A Minibinder for a Hemerythrin-like Protein

Our target was a hemerythrin-like domain-containing protein from Actinomycetes, and the sequence used may represent just one domain of it. The site was largely helical, with a few loop residues, and mixed acidic and basic side chains with nonpolar patches.

The target had this sequence: MSTVDDITALILDDHAAFRRGFARLDDARDEQELLAIWEALALHLDIHAEAEEAILYPHLVKHGDDGEDETADAIGDHNKIRDAIAESKLHPVGSKPWWEAVGTARKENSEHLAEEEDEALPDFRRHASFDLRAELGQRWLTFYGEHKNGRDLPFRDKDPQGYVADHR

We began with this 82-residue minibinder: MSEEERRLYEILEKLERIRIALEDIMIKLAALGDGEKVVEMTRKVMDLYVAVMAAIFKVRQLIDEARERARRESGGGEEEEQ

This is the structural model for those sequences.
């Protein structure tokens, strides 16, 4: 669904891409295809989380009606997804524990996307001017251009309460 | 819908199809491994992906602007739905 042209539209585009990525795993024909799909999807998930933490959540914390709680919950969700991605890398592709890790990432991501789409994004929109939303959209595009291969990003867990305190 | 809006929606649809095709290309490149030439090619495809994101962002802005022009030109732009 096309929306107002701003950072929230870019985030929703990514959410659609993640749903496509997980659906591709359902149709993978062999382990080579599973690995290719998962590596691309997992990297995109990790970069997306870092972009939200760098660009969206600081403004949500400061200005959202429920911004601190929404952000703390989102950081926790991102930690669970990052942890599941890291866990998947410890196991042979297609093995039972690999599928358990991928399944955890899928479940946590699905719940996180729904909460963000229903709660955090609308809260951000109520408080962010159209000019700010467009400005953050440009920062989002710049972030992706700078970090597209993920090499300069640590993908480490963050303390939700510490994050909120730092951006209050 | 104005003719300008219709043409912009056609462009947007094509860009969205390109974005999905680039996702598929990135998956296929990941399947080739991490050799130096594959990594270089992946970087170029990621540059294209980011450029398509930017193009989609811009086309959405143009659609919003076209809608505003069409409403003003029709004379119906003075009426607002509550």
């Amino acid at each position: 669904m096309s929306t107002v042209d701003d950072i929230t539209a870019l985030i929703l585009d990514d959410h659609a891409a993640f749903r496509r990525g997980f659906a591709r795993l359902d149709d993978a024909r062999d382990e080579q295809e599973l690995l290719a799909i998962w590596e691309a999807l997992a990297l995109h998930l990790d970069i997306h989380a870092e972009a939200e933490e760098a660009i969206l959540y600081p403004h949500l914390v400061k200005h959202g009606d429920d911004g601190e709680d929404e952000t703390a919950d989102a950081i926790g969700d991102h930690n669970k997804i990052r942890d599941a991605i890291a866990e998947s890398k410890l196991h042979p592709v297609g093995s039972k524990p690999w599928w358990e890790a991928v399944g955890t990432a899928r479940k946590e991501n699905s719940e996180h996307l729904a909460e963000e789409e229903d709660e955090a994004l609308p809260d951000f929109r109520r408080h962010a001017s159209f000019d700010l939303r467009a400005e953050l959209g440009q920062r989002w595009l710049t972030f992706y251009g700078e970090h597209k291969n993920g090499r300069d990003l640590p993908f480490r867990d963050k303390d939700p309460q510490g994050y909120v305190a730092d951006h209050r | 819908m104005s003719e300008e809006e219709r043409r912009l929606y056609e462009i947007l649809e094509k860009l969205e199809r390109i974005r999905i095709a680039l996702e598929d290309i990135m998956i296929k490149l990941a399947a080739l491994g991490d050799g130096e030439k594959v990594v270089e090619m992946t970087r170029k495809v990621m540059d294209l992906y980011v450029a398509v994101m930017a193009a989609i962002f811009k086309v959405r802005q143009l659609i919003d602007e076209a809608r505003e022009r069409a409403r003003r030109e029709s004379g119906g732009g003075e009426e607002e739905e509550q």

Two binder helices faced the site. Helix 1 ran past the target's D13, D14, R20 and R24 toward A36, while helix 2 reached from the target's K148, across Y144 and L141, to D5. All structures and outcomes here were computed, and remain unverified by measurement. Each round altered the best design so far, which I'll call the working design.

Round 1. Y49->I + D64->A: predicted binding deteriorated sharply versus the starting design, which stayed in place. Both residues sat on helix 2, where Y49 had only brushed the target's D14, A17 and H44, and D64 its V4 and D5. The variant could not be placed reliably on the target. Such light contacts did not explain so large a loss, and we could not assign it to either substitution alone.

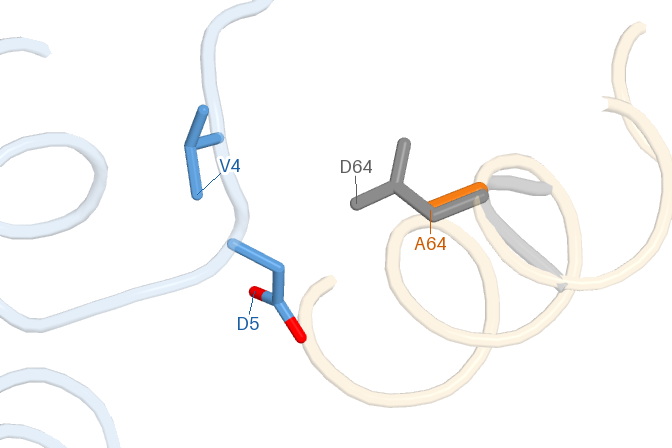
D64->A is shown near target V4 and D5, with the variant laid onto the earlier design's pose, the old side chain gray, the new one orange and target residues blue. Dashes in these pictures mark polar contacts in a single prediction; the text counts only contacts that most of the models share.

Round 2. Benchmarked against the working design, the I20->Q variant ranked lower for predicted binding and was dropped. On helix 1, the isoleucine had rested against the target's R20; with glutamine, the binding arrangement became uncertain. Remember that arginine has a hydrocarbon stem beneath its charged tip. A nonpolar neighbor may have suited that stem better than an amide did.

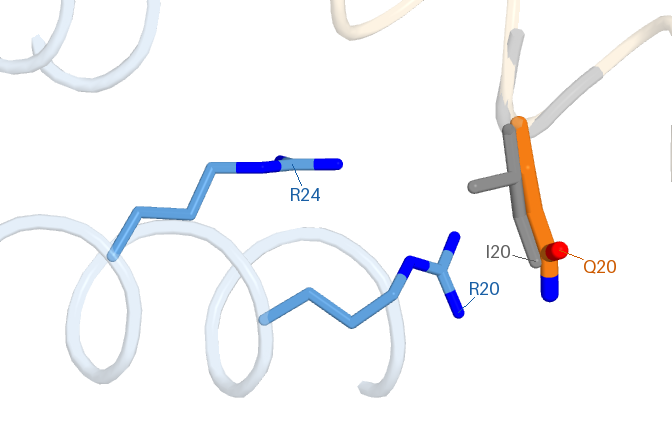
I20->Q is overlaid on the earlier pose, beside target R20 and R24.

Round 3. The binder was changed by R60->K, and what followed for modelled binding was impairment. From helix 2, R60 had lain against the target's D5 and A9 and formed a salt bridge with D13. The lysine variant gave no dependable pose. Since the positive charge was preserved, the difference probably lay in arginine's reach and its broad, hydrogen-bonding guanidinium group. R60 stayed.

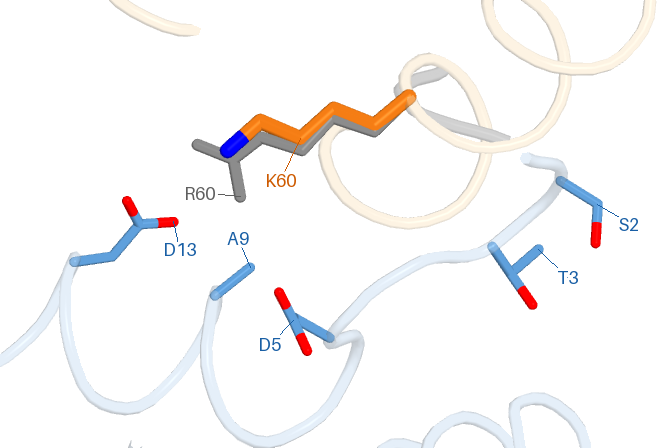
R60->K is shown with target S2, T3, D5, A9 and D13.

Round 4. With A30->F made, binding to the target was likely to be far better. The small alanine on helix 1 had reached only the target's A36. Phenylalanine kept that contact and extended to E39 and A40, while elsewhere the binder's R60 gained contact with target T3. The ring presumably covered a stretch of helix surface that a methyl group had left exposed. This variant became the working design.

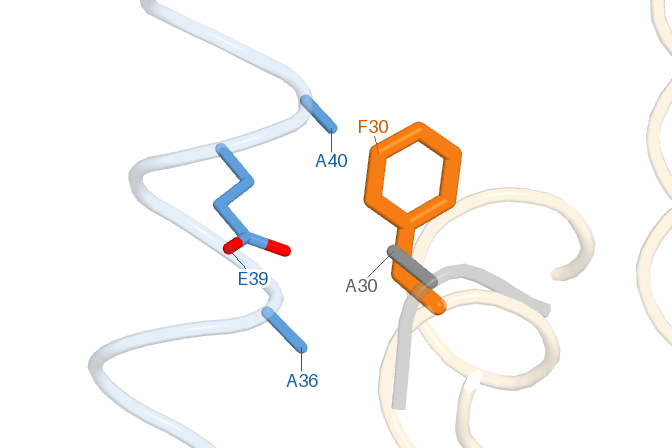
A30->F is shown with target A36, E39 and A40.

Round 5. Following V50->Q, computed affinity decreased steeply relative to the working design. V50, on helix 2, had nestled against the target's Y144, G145 and K148, and the variant lacked a well-defined position on the target. Glycine has no side chain, so a partner helix can approach closely there. I would infer that compact valine fitted this spot better than the longer, polar glutamine. Valine was retained.

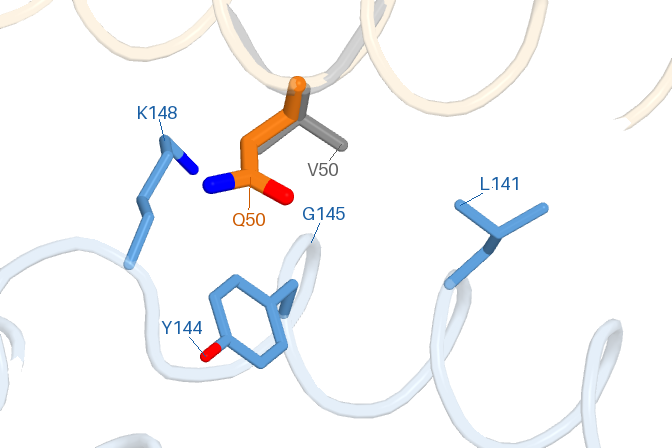
V50->Q is superimposed on the earlier pose, with target L141, Y144, G145 and K148.

Round 6. The binder with V50->M + D64->H was predicted to underperform the working design by a wide margin, and was set aside. Besides valine's packing around target G145, the pair put at stake a hydrogen bond from binder D64 to the backbone of target D5, made despite their like charges. No trustworthy complex emerged. Methionine is nonpolar but, like glutamine, longer than valine, so shape may have mattered at position 50. The accompanying histidine left that unproven.

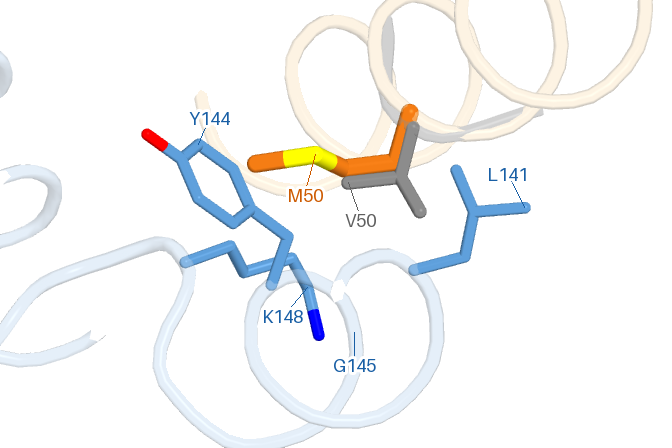
V50->M is laid onto the earlier pose, with target L141, Y144, G145 and K148.

Round 7. I56->Y: modelled binding deteriorated greatly versus the working design, so isoleucine stayed. This helix 2 residue had only grazed the target's D13, yet the tyrosine variant could not be positioned with confidence. The old contact offered little explanation. Perhaps the larger ring crowded the interface or disturbed the packing of the binder's own helices.

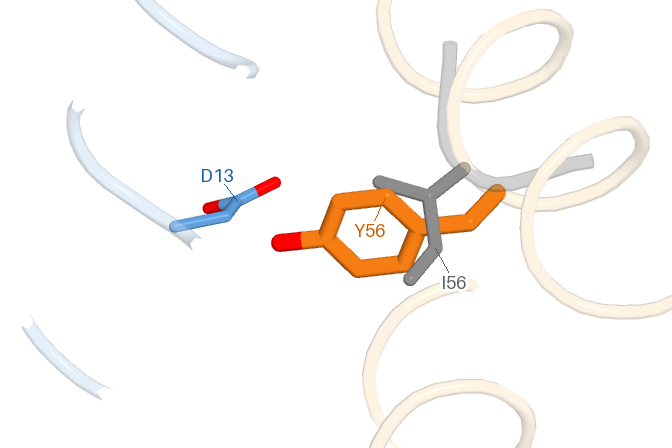
I56->Y is overlaid on the earlier pose, near target D13.

Round 8. Set against the working design, the M53->V variant ranked far lower for predicted binding and was discarded. M53 had extended from helix 2 onto the target's L141 and Y144; after the substitution, the binder's placement was unclear. Valine is also hydrophobic, but it is shorter and branches near the backbone. It probably could not follow that nonpolar surface as flexible methionine had.

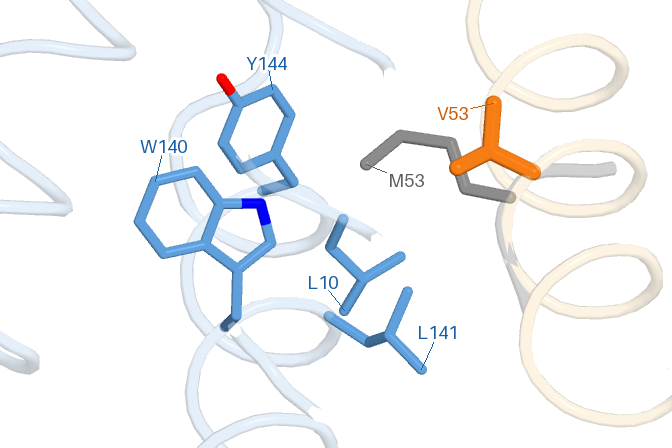
M53->V is superimposed on the earlier pose, with target L10, W140, L141 and Y144.

Round 9. The binder was changed by F57->N, and the computed consequence was a severe impairment of binding. F57, on helix 2, had lain between the target's D5, D6 and L10 and its A134, G137 and L141, touching segments far apart in sequence. With asparagine, no convincing bound arrangement appeared. A small polar amide was presumably a poor replacement for that broad hydrophobic ring, and F57 remained.

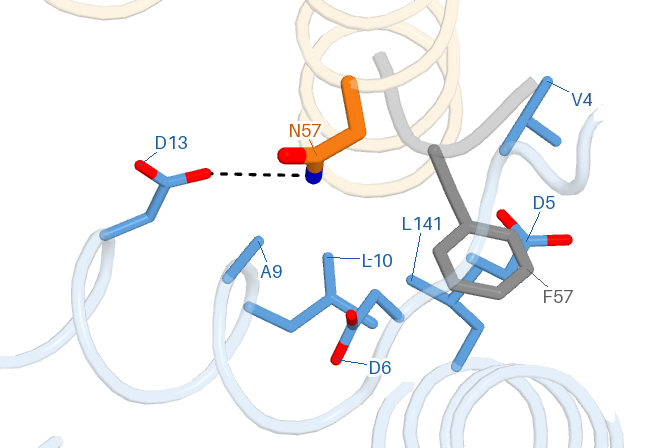
F57->N is shown with target V4, D5, D6, A9, L10, D13 and L141.

Round 10. Once D34->K was made, binding was expected to be better than that of the working design. The aspartate, in a binder loop, had made no lasting contact with the target. Lysine formed a salt bridge with target E39, which the binder's F30 already touched. Reversing the charge and lengthening the side chain apparently brought the loop into the interface. K34 was carried forward alongside F30.

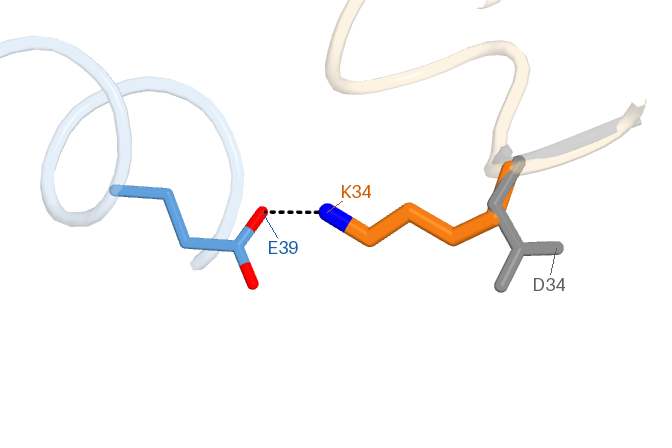
D34->K is shown with target E39.

Round 11. After M46->R, predicted affinity fell far below that of the working design. Methionine, on helix 2, had leaned on the target's loop residues K148 and N149, whereas the arginine variant had no reliable binding geometry. A plausible reading was that a neutral packing surface had given way to a positive charge beside a lysine. M46 was kept.

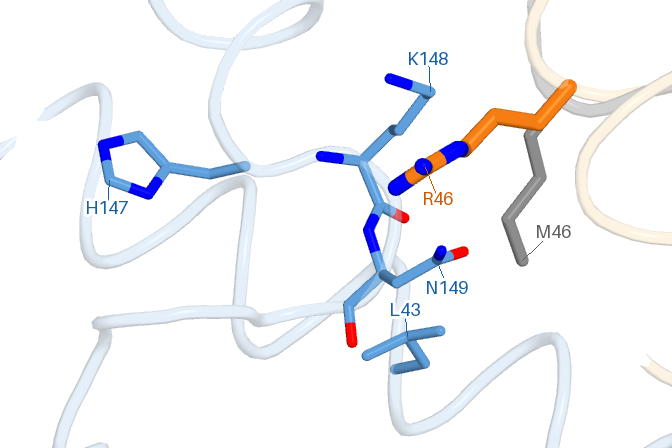
M46->R is laid onto the earlier pose, with target L43, H147, K148 and N149.

Round 12. The binder with R19->Y + R67->Y greatly underperformed the working design in the predictions, and neither substitution was kept. On helix 1, R19 had formed salt bridges with the target's D13 and D14; tyrosine merely skimmed D14. On helix 2, position 67 lost a faint contact with target T3. Elsewhere, binder Y49 gained packing against target H44 and binder E16 no longer sat close to target D13, but binder D47 and V50 stopped packing against target K148 and G145, respectively. The lost salt bridges seemed the likeliest cause, although the two substitutions were not separated.

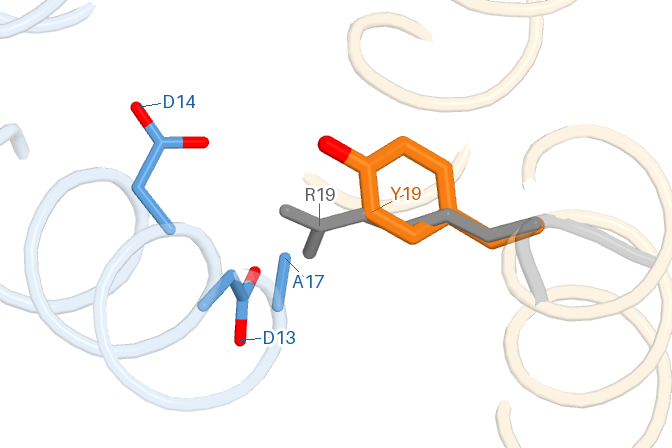
R19->Y is shown with target D13, D14 and A17.

Round 13. F30->Q: computed binding deteriorated markedly versus the working design. Where the ring had covered the target's A36, E39 and A40, glutamine made only glancing contact with A36 and E39. The like-charge pairing of binder E16 with target D13 also disappeared, without rescuing the variant. Together with the earlier alanine, this suggested that the patch preferred a broad nonpolar face, and that length alone was insufficient. F30 stayed.

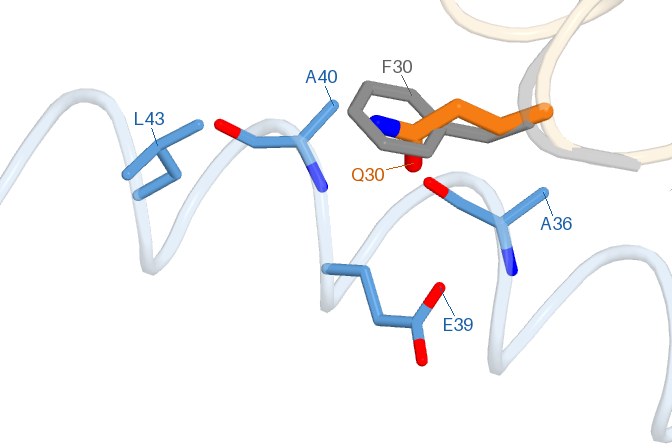
F30->Q is shown with target A36, E39, A40 and L43.

Round 14. Compared with the working design, the E16->F + R43->D variant ranked higher for predicted binding. On helix 1, E16 had held a negative charge near the target's D13, and phenylalanine packed against that residue instead. On helix 2, R43 had lightly touched target K148 and N149; aspartate did likewise and also brushed R151. Binder Y49 gained packing against target H44. Each substitution may have relieved a charge repulsion, so neither could take sole credit. Both entered the working design.

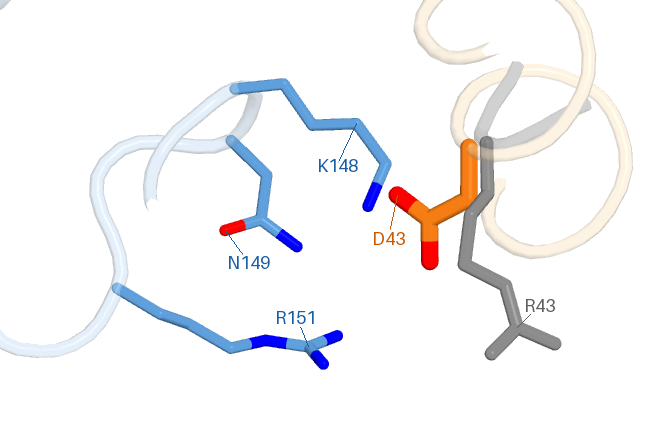
R43->D is shown with target K148, N149 and R151.

Round 15. The binder was changed by E23->Q + D43->T, and a large impairment of modelled binding followed. E23, on helix 1, had made salt bridges with the target's R20 and R24, while glutamine offered only a hydrogen bond to R20. T43 retained just a light touch on target K148. Other contacts went too: binder F16 with target D13, binder F30 with target E39, and the salt bridge from binder R19 to target D14. Removing negative charges opposite basic patches plausibly loosened the interface, though each substitution's share was unknown. Neither was adopted.

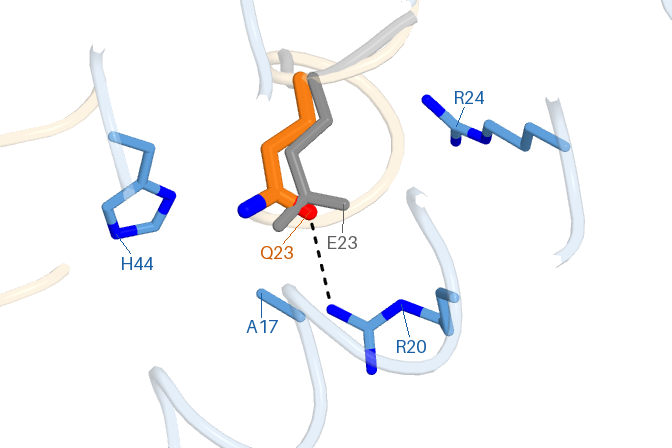
E23->Q is shown with target A17, R20, R24 and H44.

The best design overall was therefore the one from round 14. It carried E16->F + A30->F + D34->K + R43->D, had a confidently modelled interface, and ranked far above the start for predicted binding.

Its sequence was: MSEEERRLYEILEKLFRIRIALEDIMIKLFALGKGEKVVEMTDKVMDLYVAVMAAIFKVRQLIDEARERARRESGGGEEEEQ

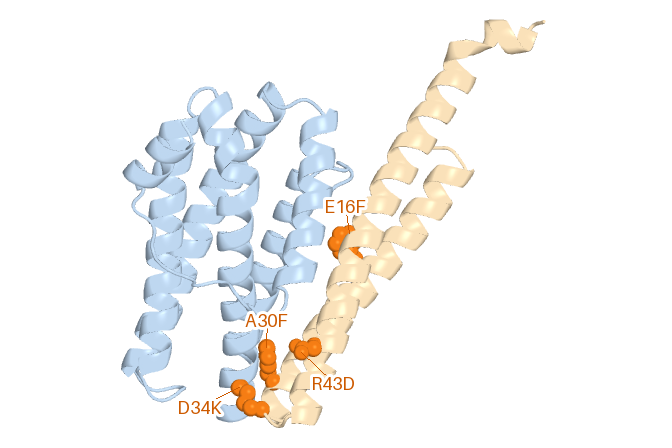
The whole final complex is shown with the target pale blue, the binder pale orange and the side chains that differ from the start as orange spheres.

So what did this target want from a binder? For packing, the predictions favored nonpolar side chains of particular shapes. On helix 2, these were aromatic F57 by target L10 and L141, long M53 against L141 and Y144, compact V50 at G145, and neutral M46 beside K148. On helix 1, they were I20 against target R20 and a broad ring at position 30 over target A36, E39 and A40.

For charge, the predictions favored matching each local patch: binder R19 and R60 facing the acidic region around target D13, binder E23 facing target R20 and R24, and binder K34 reaching target E39. They also favored the binder's combination of uncharged F16 near target D13 and acidic D43 near target K148 and R151. The evidence for binder positions 16, 19, 23 and 43 came only from paired substitutions, so it was less direct.

Finally, the predictions argued against polar replacements at the packing positions, a shorter side chain at binder position 53, a longer one at 50, and even lysine for arginine at 60. They also warned against treating a residue with little target contact, such as the binder's I56, as free to change.